Designing a nanobody against a bacterial intracellular protease/amidase

How can one binder suit a surface where oily and charged groups lie side by side? This site on a bacterial intracellular protease/amidase mixes methionine and phenylalanines with glutamates, histidines, glutamine and arginine, spread over helices and loops. Covering nonpolar groups is generally favorable, but polar groups that lose their water need new partners.

Target sequence: MAKNVLVPIADGSEDIETASIVDVLSRAGATVTVASVCALQITASNGLKLIADQLISECVNNSYDLIVLPGGMPGAEHLRDSKELVKMLKRQQEEGKLYAAICASPFVVLHHHGLLADRKATAYPGFAEQLENSDSIDSRVVVDKNCITSRGPGTAVEFALKLVEELYGEQKAKEIAEAMLVI

Starting nanobody (VHH) sequence: AVQLQASGGGFVQPGGSLRLSCAASGFKVRGFPSGWFRQAPGKEREFVSAIDGKDGTTYYADSVKGRFTISRDNSKNTVYLQMNSLRAEDTATYYCAASLGKYLLSRDDVSYWGQGTQVTVSS

In silico complex, binder last:
Amino acid sequence: MAKNVLVPIADGSEDIETASIVDVLSRAGATVTVASVCALQITASNGLKLIADQLISECVNNSYDLIVLPGGMPGAEHLRDSKELVKMLKRQQEEGKLYAAICASPFVVLHHHGLLADRKATAYPGFAEQLENSDSIDSRVVVDKNCITSRGPGTAVEFALKLVEELYGEQKAKEIAEAMLVI
Amino acid sequence: AVQLQASGGGFVQPGGSLRLSCAASGFKVRGFPSGWFRQAPGKEREFVSAIDGKDGTTYYADSVKGRFTISRDNSKNTVYLQMNSLRAEDTATYYCAASLGKYLLSRDDVSYWGQGTQVTVSS
Repeated sequence: MAKNVLVPIADGSEDIETASIVDVLSRAGATVTVASVCALQITASNGLKLIADQLISECVNNSYDLIVLPGGMPGAEHLRDSKELVKMLKRQQEEGKLYAAICASPFVVLHHHGLLADRKATAYPGFAEQLENSDSIDSRVVVDKNCITSRGPGTAVEFALKLVEELYGEQKAKEIAEAMLVI
Repeated sequence: AVQLQASGGGFVQPGGSLRLSCAASGFKVRGFPSGWFRQAPGKEREFVSAIDGKDGTTYYADSVKGRFTISRDNSKNTVYLQMNSLRAEDTATYYCAASLGKYLLSRDDVSYWGQGTQVTVSS
């Protein structure tokens, strides 16, 4: 059964993290929707031009097995401020479905909107120290119940592989990792 | 959630003093720049003062230098603006602000806005 994944993006979203998330989940066979909270075309934080599949407003009535947030600044702030995305994230947590964030977004988006209140998490240095639960802030990828967080561009591939593991199981994640020469 | 709660505004005569406070929750003022902006009726919100998160370096708009002093108490997670020698042109709504970047010098740097507190300077 195909898994549906939403990847919200904005002007200033992180280039490597966005590409890693989309690429790895697509290799696993997920249906990945890239949705902009801004215009359809955005400029990523380090200069890549990206064209989203849809605007976030067109996604509000859809259900997703995973919503996963890239970081980047000011990208994370734009994601934080999207009323549609925030509503979808709160519904995702309430329904016990997977939600995830990397880099700035665990603090800027998830913490800000109360989605880490009872969750262990990590984030990019500086942001990680702002989190209430500091026990896991040095871990490269943290899974706590239905919430997955990671640190930055250098952990993006292993973050995405952990998402594959949570969606499809360990064997699928291992197959993708071997094909990508991660192991 | 990150919240910045500004207080300490009021009515004061020219030459008087007020002290504004900005209490932060969900955000540690020690980690990132924070400061103050103000908006007079019919005008754009403008920078007043900021304090750097790391080393505590302070910055002031030219119009307030020598009259306003920004400070921070990390143990109370609070930023202060001491406003002395107040003038009628200081009348505005004052907003506490914080940045998740290196600097807080313009509205474009702001990541979090607090609610405003009114300062009125009049005879």

All structures and binding outcomes here are computed, and none has been measured experimentally. Numbering is sequential along each chain and follows no antibody scheme. CDR1 and CDR3 are binding loops of the nanobody, and each trial mutates the parent, meaning the best design so far.

Trial 1. Binder Gly26, in CDR1, hydrogen-bonds through its backbone to target His111. Would Gly26Tyr make the binder better?

Result: Probably yes. Predicted binding improves, and the variant becomes the parent. Tyr26 keeps the backbone bond and rests against His111, while binder Ala1 gains contact with target His112. Either the added contact or the replacement of a flexible glycine could be helping.

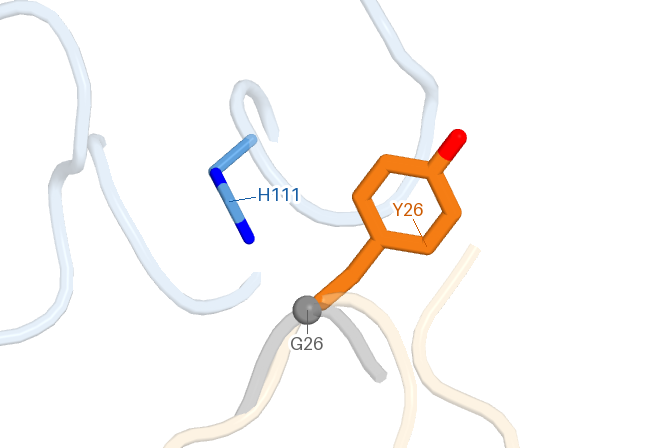
Gly26Tyr beside target His111, with the old side chain in gray, the new one in orange and the target in blue. Dashes in these pictures mark polar contacts in a single prediction; some don't hold up in repeat predictions, and the text doesn't count them.

Trial 2. Binder Lys28, in CDR1, hydrogen-bonds to the backbone of target Glu129 and lies against target Gln130, to which its own backbone also bonds. Which binds more strongly, Lys28Ser or the parent?

Result: The parent, by a wide predicted margin. The variant cannot be placed reliably on the target. Serine is probably too short to reproduce lysine's contacts.

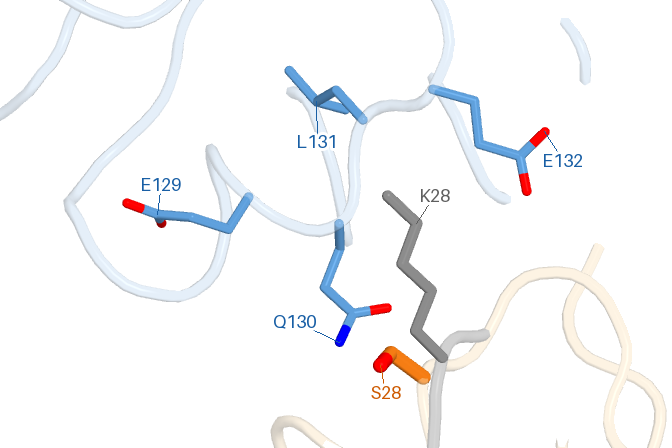
Lys28Ser laid onto the parent's pose, with target Glu129, Gln130, Leu131 and Glu132.

Trial 3. Binder Gly101 and Val110, both in CDR3, have no consistent contact with the target. If the binder carried Gly101Tyr + Val110Ala, would binding get stronger?

Result: Yes, it is predicted to strengthen, and both mutations are carried forward. Tyr101 lies against target Met73 and Glu77 and hydrogen-bonds to the latter, while Ala110 gains no lasting contact. A ring tipped with a hydroxyl plausibly suits this mixed patch, though the trial cannot divide the credit between the mutations.

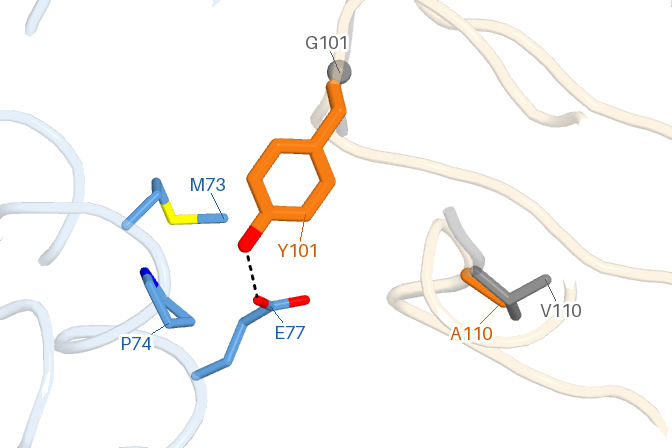
Gly101Tyr + Val110Ala, with target Met73, Pro74 and Glu77.

Trial 4. Binder Phe32, in CDR1, sits against target Gly126, Phe127 and Gln130. Phe32Leu: keep or toss?

Result: Toss, because predicted binding is much worse. Leu32 still meets Phe127 and Gln130 but loses Gly126. Binder Leu100 gains contact with target Glu77, Phe107 and Val108, yet binder Val2, Tyr26 and Ser111 lose their backbone hydrogen bonds to the target. The flat ring may help seat the whole nanobody.

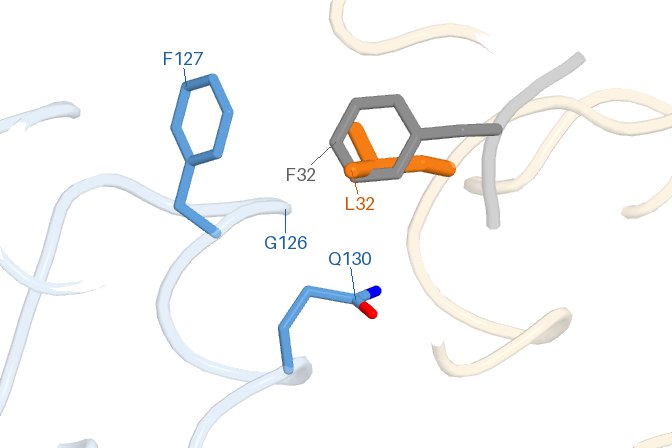
Phe32Leu, with target Gly126, Phe127 and Gln130.

Trial 5. Binder Lys28 bonds to target Glu129 and Gln130, and binder Tyr112, in CDR3, leans on target His112. Is Lys28Arg + Tyr112Leu bad news for binding?

Result: Yes, binding is expected to suffer badly, so the parent stays. No trustworthy bound arrangement emerges. Arginine keeps the positive charge but changes its shape, and leucine removes an aromatic ring. From this trial alone, either could be responsible.

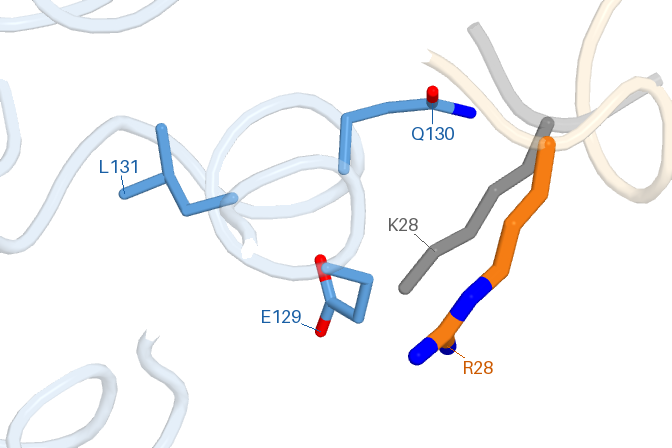
Lys28Arg laid onto the parent's pose, with target Glu129, Gln130 and Leu131.

Trial 6. Binder Tyr112 still rests against target His112. Does Tyr112Arg weaken or strengthen the binder's grip?

Result: It greatly weakens the predicted grip and is dropped. The variant's position on the target is uncertain. Losing the ring's contact with the histidine is a plausible cause, and a positive charge near target Arg80 could add to the cost.

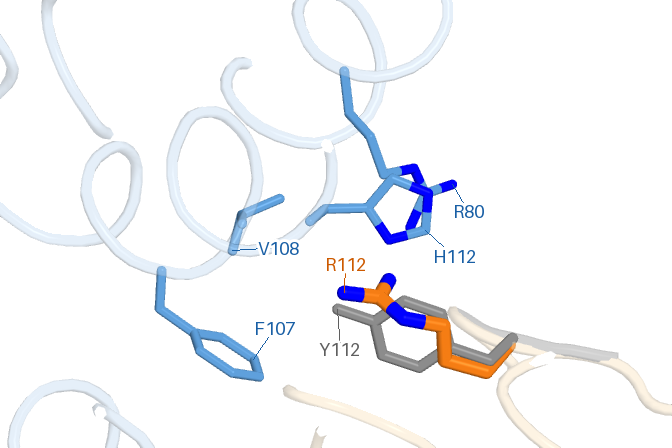
Tyr112Arg laid onto the parent's pose, with target Arg80, Phe107, Val108 and His112.

Trial 7. Binder Arg30, in CDR1, makes no lasting contact with the target. Would Arg30Ser make the binder better?

Result: Probably yes. Computed binding improves, and Ser30 joins the parent. Serine does not consistently touch the target either, so the contacts do not explain the gain. An indirect effect on loop shape or charge is possible.

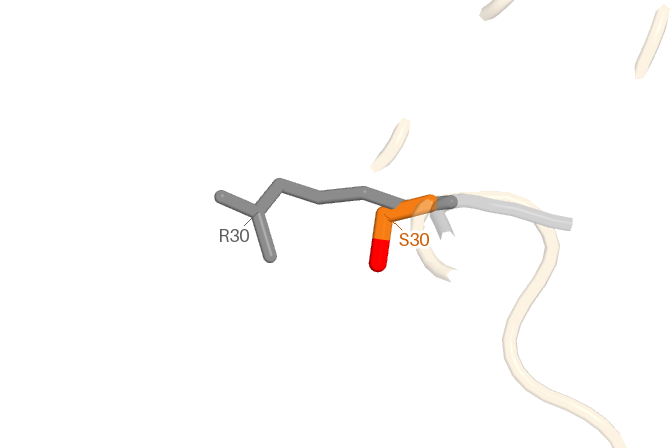
Arg30Ser, with no target residue close enough to be drawn.

Trial 8. Binder Lys28 reaches the backbone of target Glu129 and runs alongside target Gln130. Which binds more strongly, Lys28Thr or the parent?

Result: The parent is predicted to bind far more strongly and is retained. As with serine, no dependable bound structure is found. Both replacements are short and uncharged, suggesting that a hydroxyl cannot substitute for lysine's reach or charge.

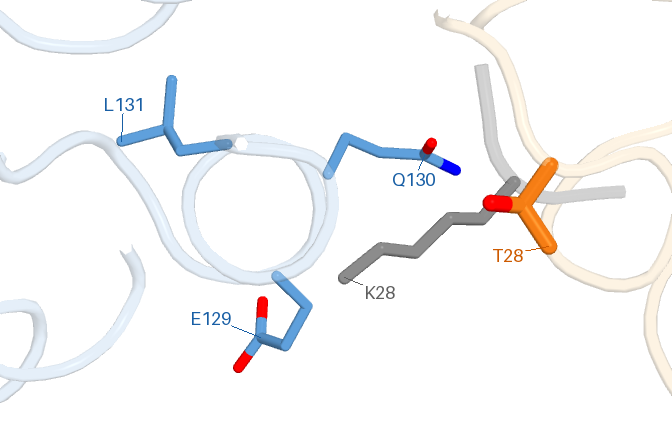
Lys28Thr, with target Glu129, Gln130 and Leu131.

Trial 9. Binder Leu100, in CDR3, nestles against target Met73 and Phe127. If the binder carried Leu100Asn, would binding get stronger?

Result: No, it is predicted to weaken, so leucine stays. Asn100 touches the same residues and adds a hydrogen bond to target Glu77. That bond probably fails to repay the cost of moving a polar amide from water into oily surroundings.

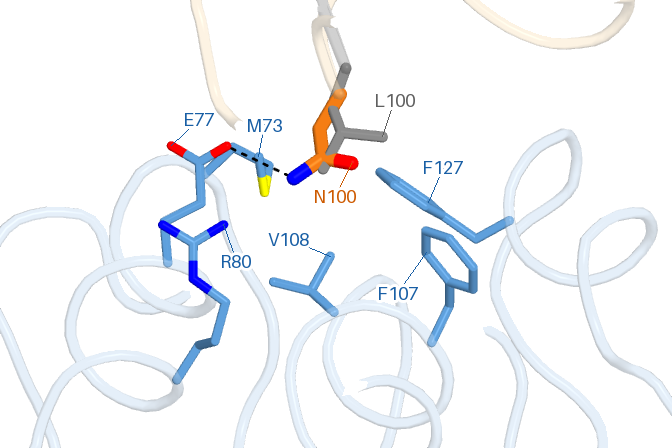
Leu100Asn, with target Met73, Glu77, Arg80, Phe107, Val108 and Phe127.

Trial 10. In CDR1, binder Phe27 only grazes target Phe107 and Gln130, and binder Gly31 just brushes Gln130. Phe27Arg + Gly31Ser: keep or toss?

Result: Toss, because computed binding falls sharply and the complex cannot be modeled with confidence. Such faint contacts hardly explain the loss. Phe27 may support the loop's shape, or Gly31 may allow a tight turn, but their effects are not separated.

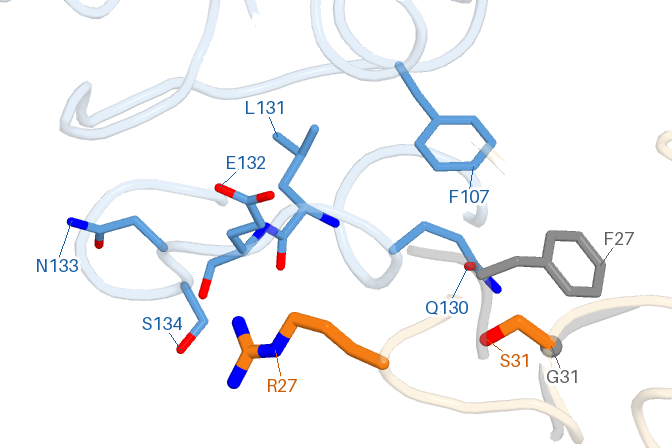
Phe27Arg + Gly31Ser laid onto the parent's pose, with target Phe107 and Gln130 through Ser134.

Trial 11. Binder Tyr26 now lies against target His111 and Glu132, with its backbone bonded to His111. Is Tyr26Asn bad news for binding?

Result: No, the prediction is about neutral, and the parent keeps tyrosine. Asn26 preserves the backbone bond without the ring's packing, while binder Phe27 settles against target Phe107. The ring therefore seems dispensable, perhaps because this neighboring contact compensates.

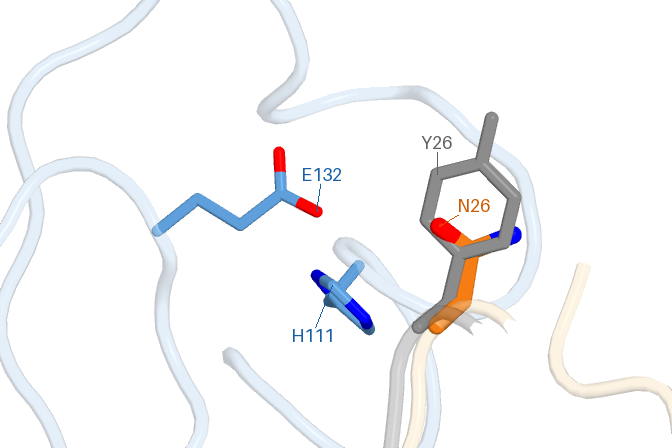
Tyr26Asn, with target His111 and Glu132.

Trial 12. Binder Tyr112 contacts target His112. Does Tyr112Leu on its own weaken or strengthen the grip?

Result: It severely weakens the modeled grip, leaves no convincing placement on the target and is discarded. With both arginine and leucine faring poorly, tyrosine's flat ring probably matters. This mutation could account for the loss in trial 5, leaving the effect of Lys28Arg unknown.

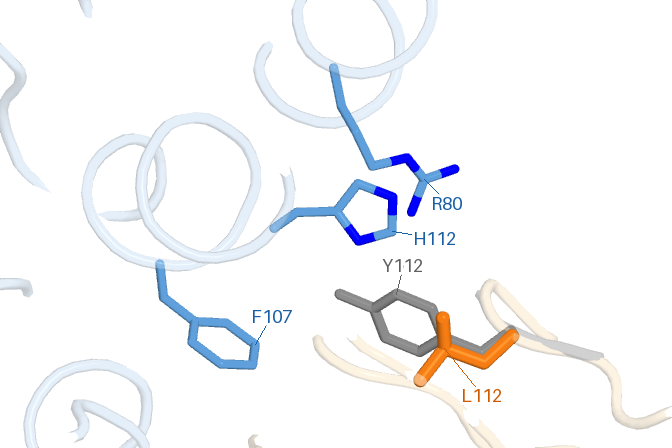
Tyr112Leu laid onto the parent's pose, with target Arg80, Phe107 and His112.

Trial 13. Binder Tyr26 touches target His111 and Glu132. Would Tyr26Gly, which restores the starting residue, make the binder better?

Result: Probably not. Predicted binding is far worse, so tyrosine remains. Gly26 retains the backbone bond to His111 but loses the packing. Asparagine lost that packing too without evident harm, which makes glycine's flexibility the likelier cause.

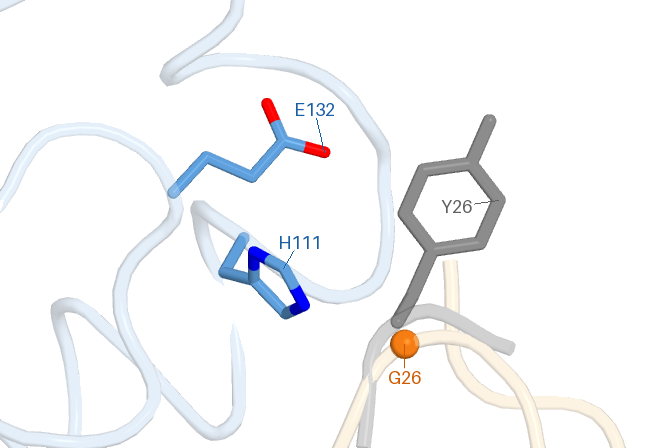
Tyr26Gly, with target His111 and Glu132.

Trial 14. Binder Phe32 still meets target Gly126, Phe127 and Gln130, but its loop now carries Ser30. Which binds more strongly in this setting, Phe32Leu or the parent?

Result: The parent again, by a large predicted margin, so Phe32 stays. Leucine gives up Gly126, and binder Ser111 loses its backbone bond to target Arg80. Binder Leu100 once more gains target Glu77, Phe107 and Val108. The recurring pattern suggests that removing the ring shifts CDR3 into a poorer fit.

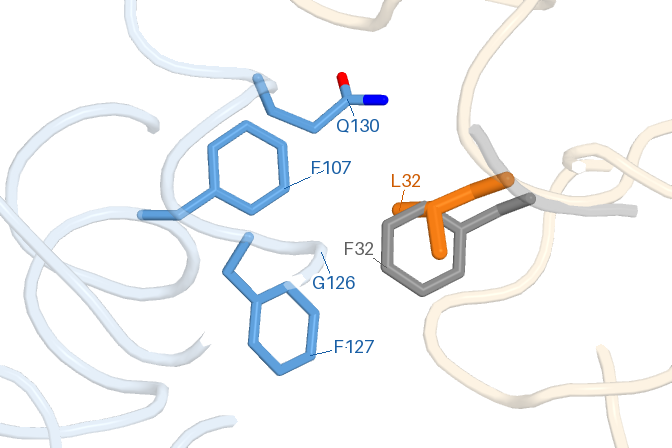
Phe32Leu, with target Phe107, Gly126, Phe127 and Gln130.

Trial 15. Binder Gly31 lightly touches target Gln130, while binder Tyr101 covers target Met73 and Glu77 and bonds to the latter. If the binder carried Gly31Leu + Tyr101Val, would binding get stronger?

Result: No, it is expected to weaken greatly, and neither mutation is kept. Leu31 presses against target Glu129 and Gln130, but Val101 has no stable contact. Valine's short reach and missing hydroxyl may explain the loss, although leucine could also strain CDR1.

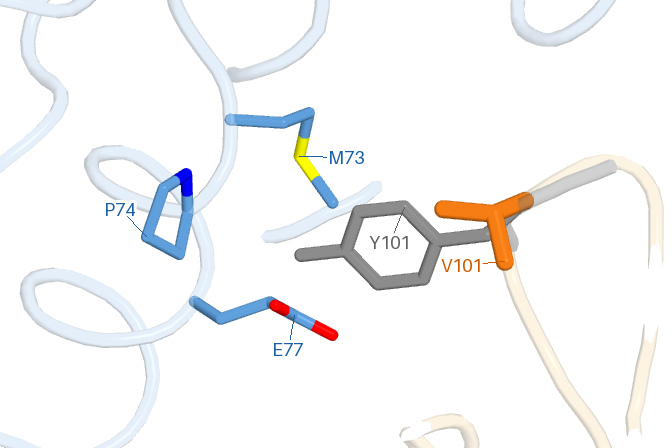
Tyr101Val, with target Met73, Pro74 and Glu77.

Trial 16. Binder Phe27 skims target Phe107 and Gln130. Binder Ser111, in CDR3, hydrogen-bonds to target Glu77 and, through its backbone, to target Arg80. Phe27Gln + Ser111Asn: keep or toss?

Result: Toss, because predicted binding is much worse, with no reliable bound arrangement. Asparagine may be too large for serine's bonding geometry, or glutamine may support CDR1 poorly. Neither mutation can be singled out.

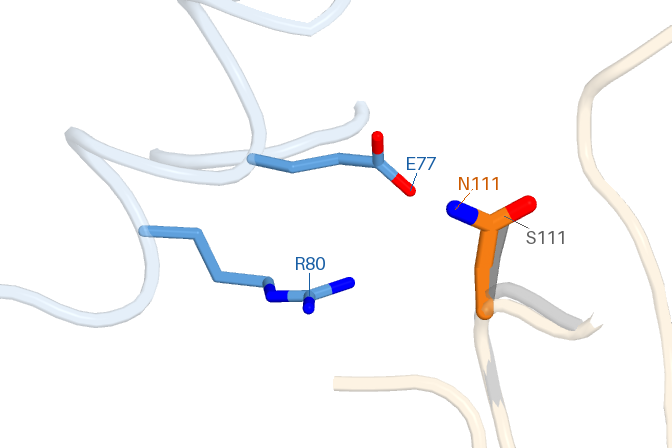
Ser111Asn laid onto the parent's pose, with target Glu77 and Arg80.

The best design carries Gly26Tyr + Arg30Ser + Gly101Tyr + Val110Ala. It is predicted to bind far better than the starting nanobody, with moderate confidence in the modeled interface.

Final sequence: AVQLQASGGGFVQPGGSLRLSCAASYFKVSGFPSGWFRQAPGKEREFVSAIDGKDGTTYYADSVKGRFTISRDNSKNTVYLQMNSLRAEDTATYYCAASLYKYLLSRDDASYWGQGTQVTVSS

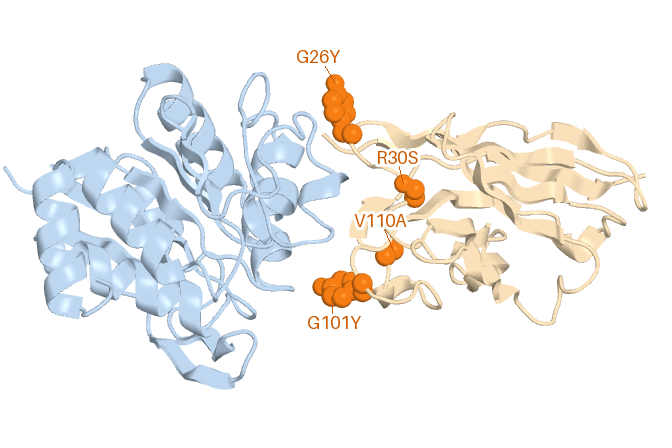
The whole final complex, with the target in pale blue, the binder in pale orange and the side chains that differ from the start as orange spheres.

What does this target want from a binder? In CDR1, the predictions favor a long, positive lysine at 28 reaching the backbone of target Glu129, and an aromatic phenylalanine at 32 against target Gly126, Phe127 and Gln130. Position 26 bonds through its backbone to target His111 and accepts tyrosine or asparagine. Serine is preferred to arginine at 30, for reasons the contacts do not reveal.

In CDR3, the predictions favor a nonpolar leucine at 100 against target Met73 and Phe127, and tyrosine at 112 against target His112. Binder Tyr101 and Ser111 offer hydroxyls to target Glu77, although the evidence for them, as for binder Phe27, Gly31 and Ala110, comes only from paired mutations.

The predictions argue against glycine at binder position 26, short polar residues at 28, leucine at 32, asparagine at 100, and leucine or arginine at 112. At this site, they favor preserving aromatic and nonpolar fit over trading it for an extra hydrogen bond or new contacts elsewhere.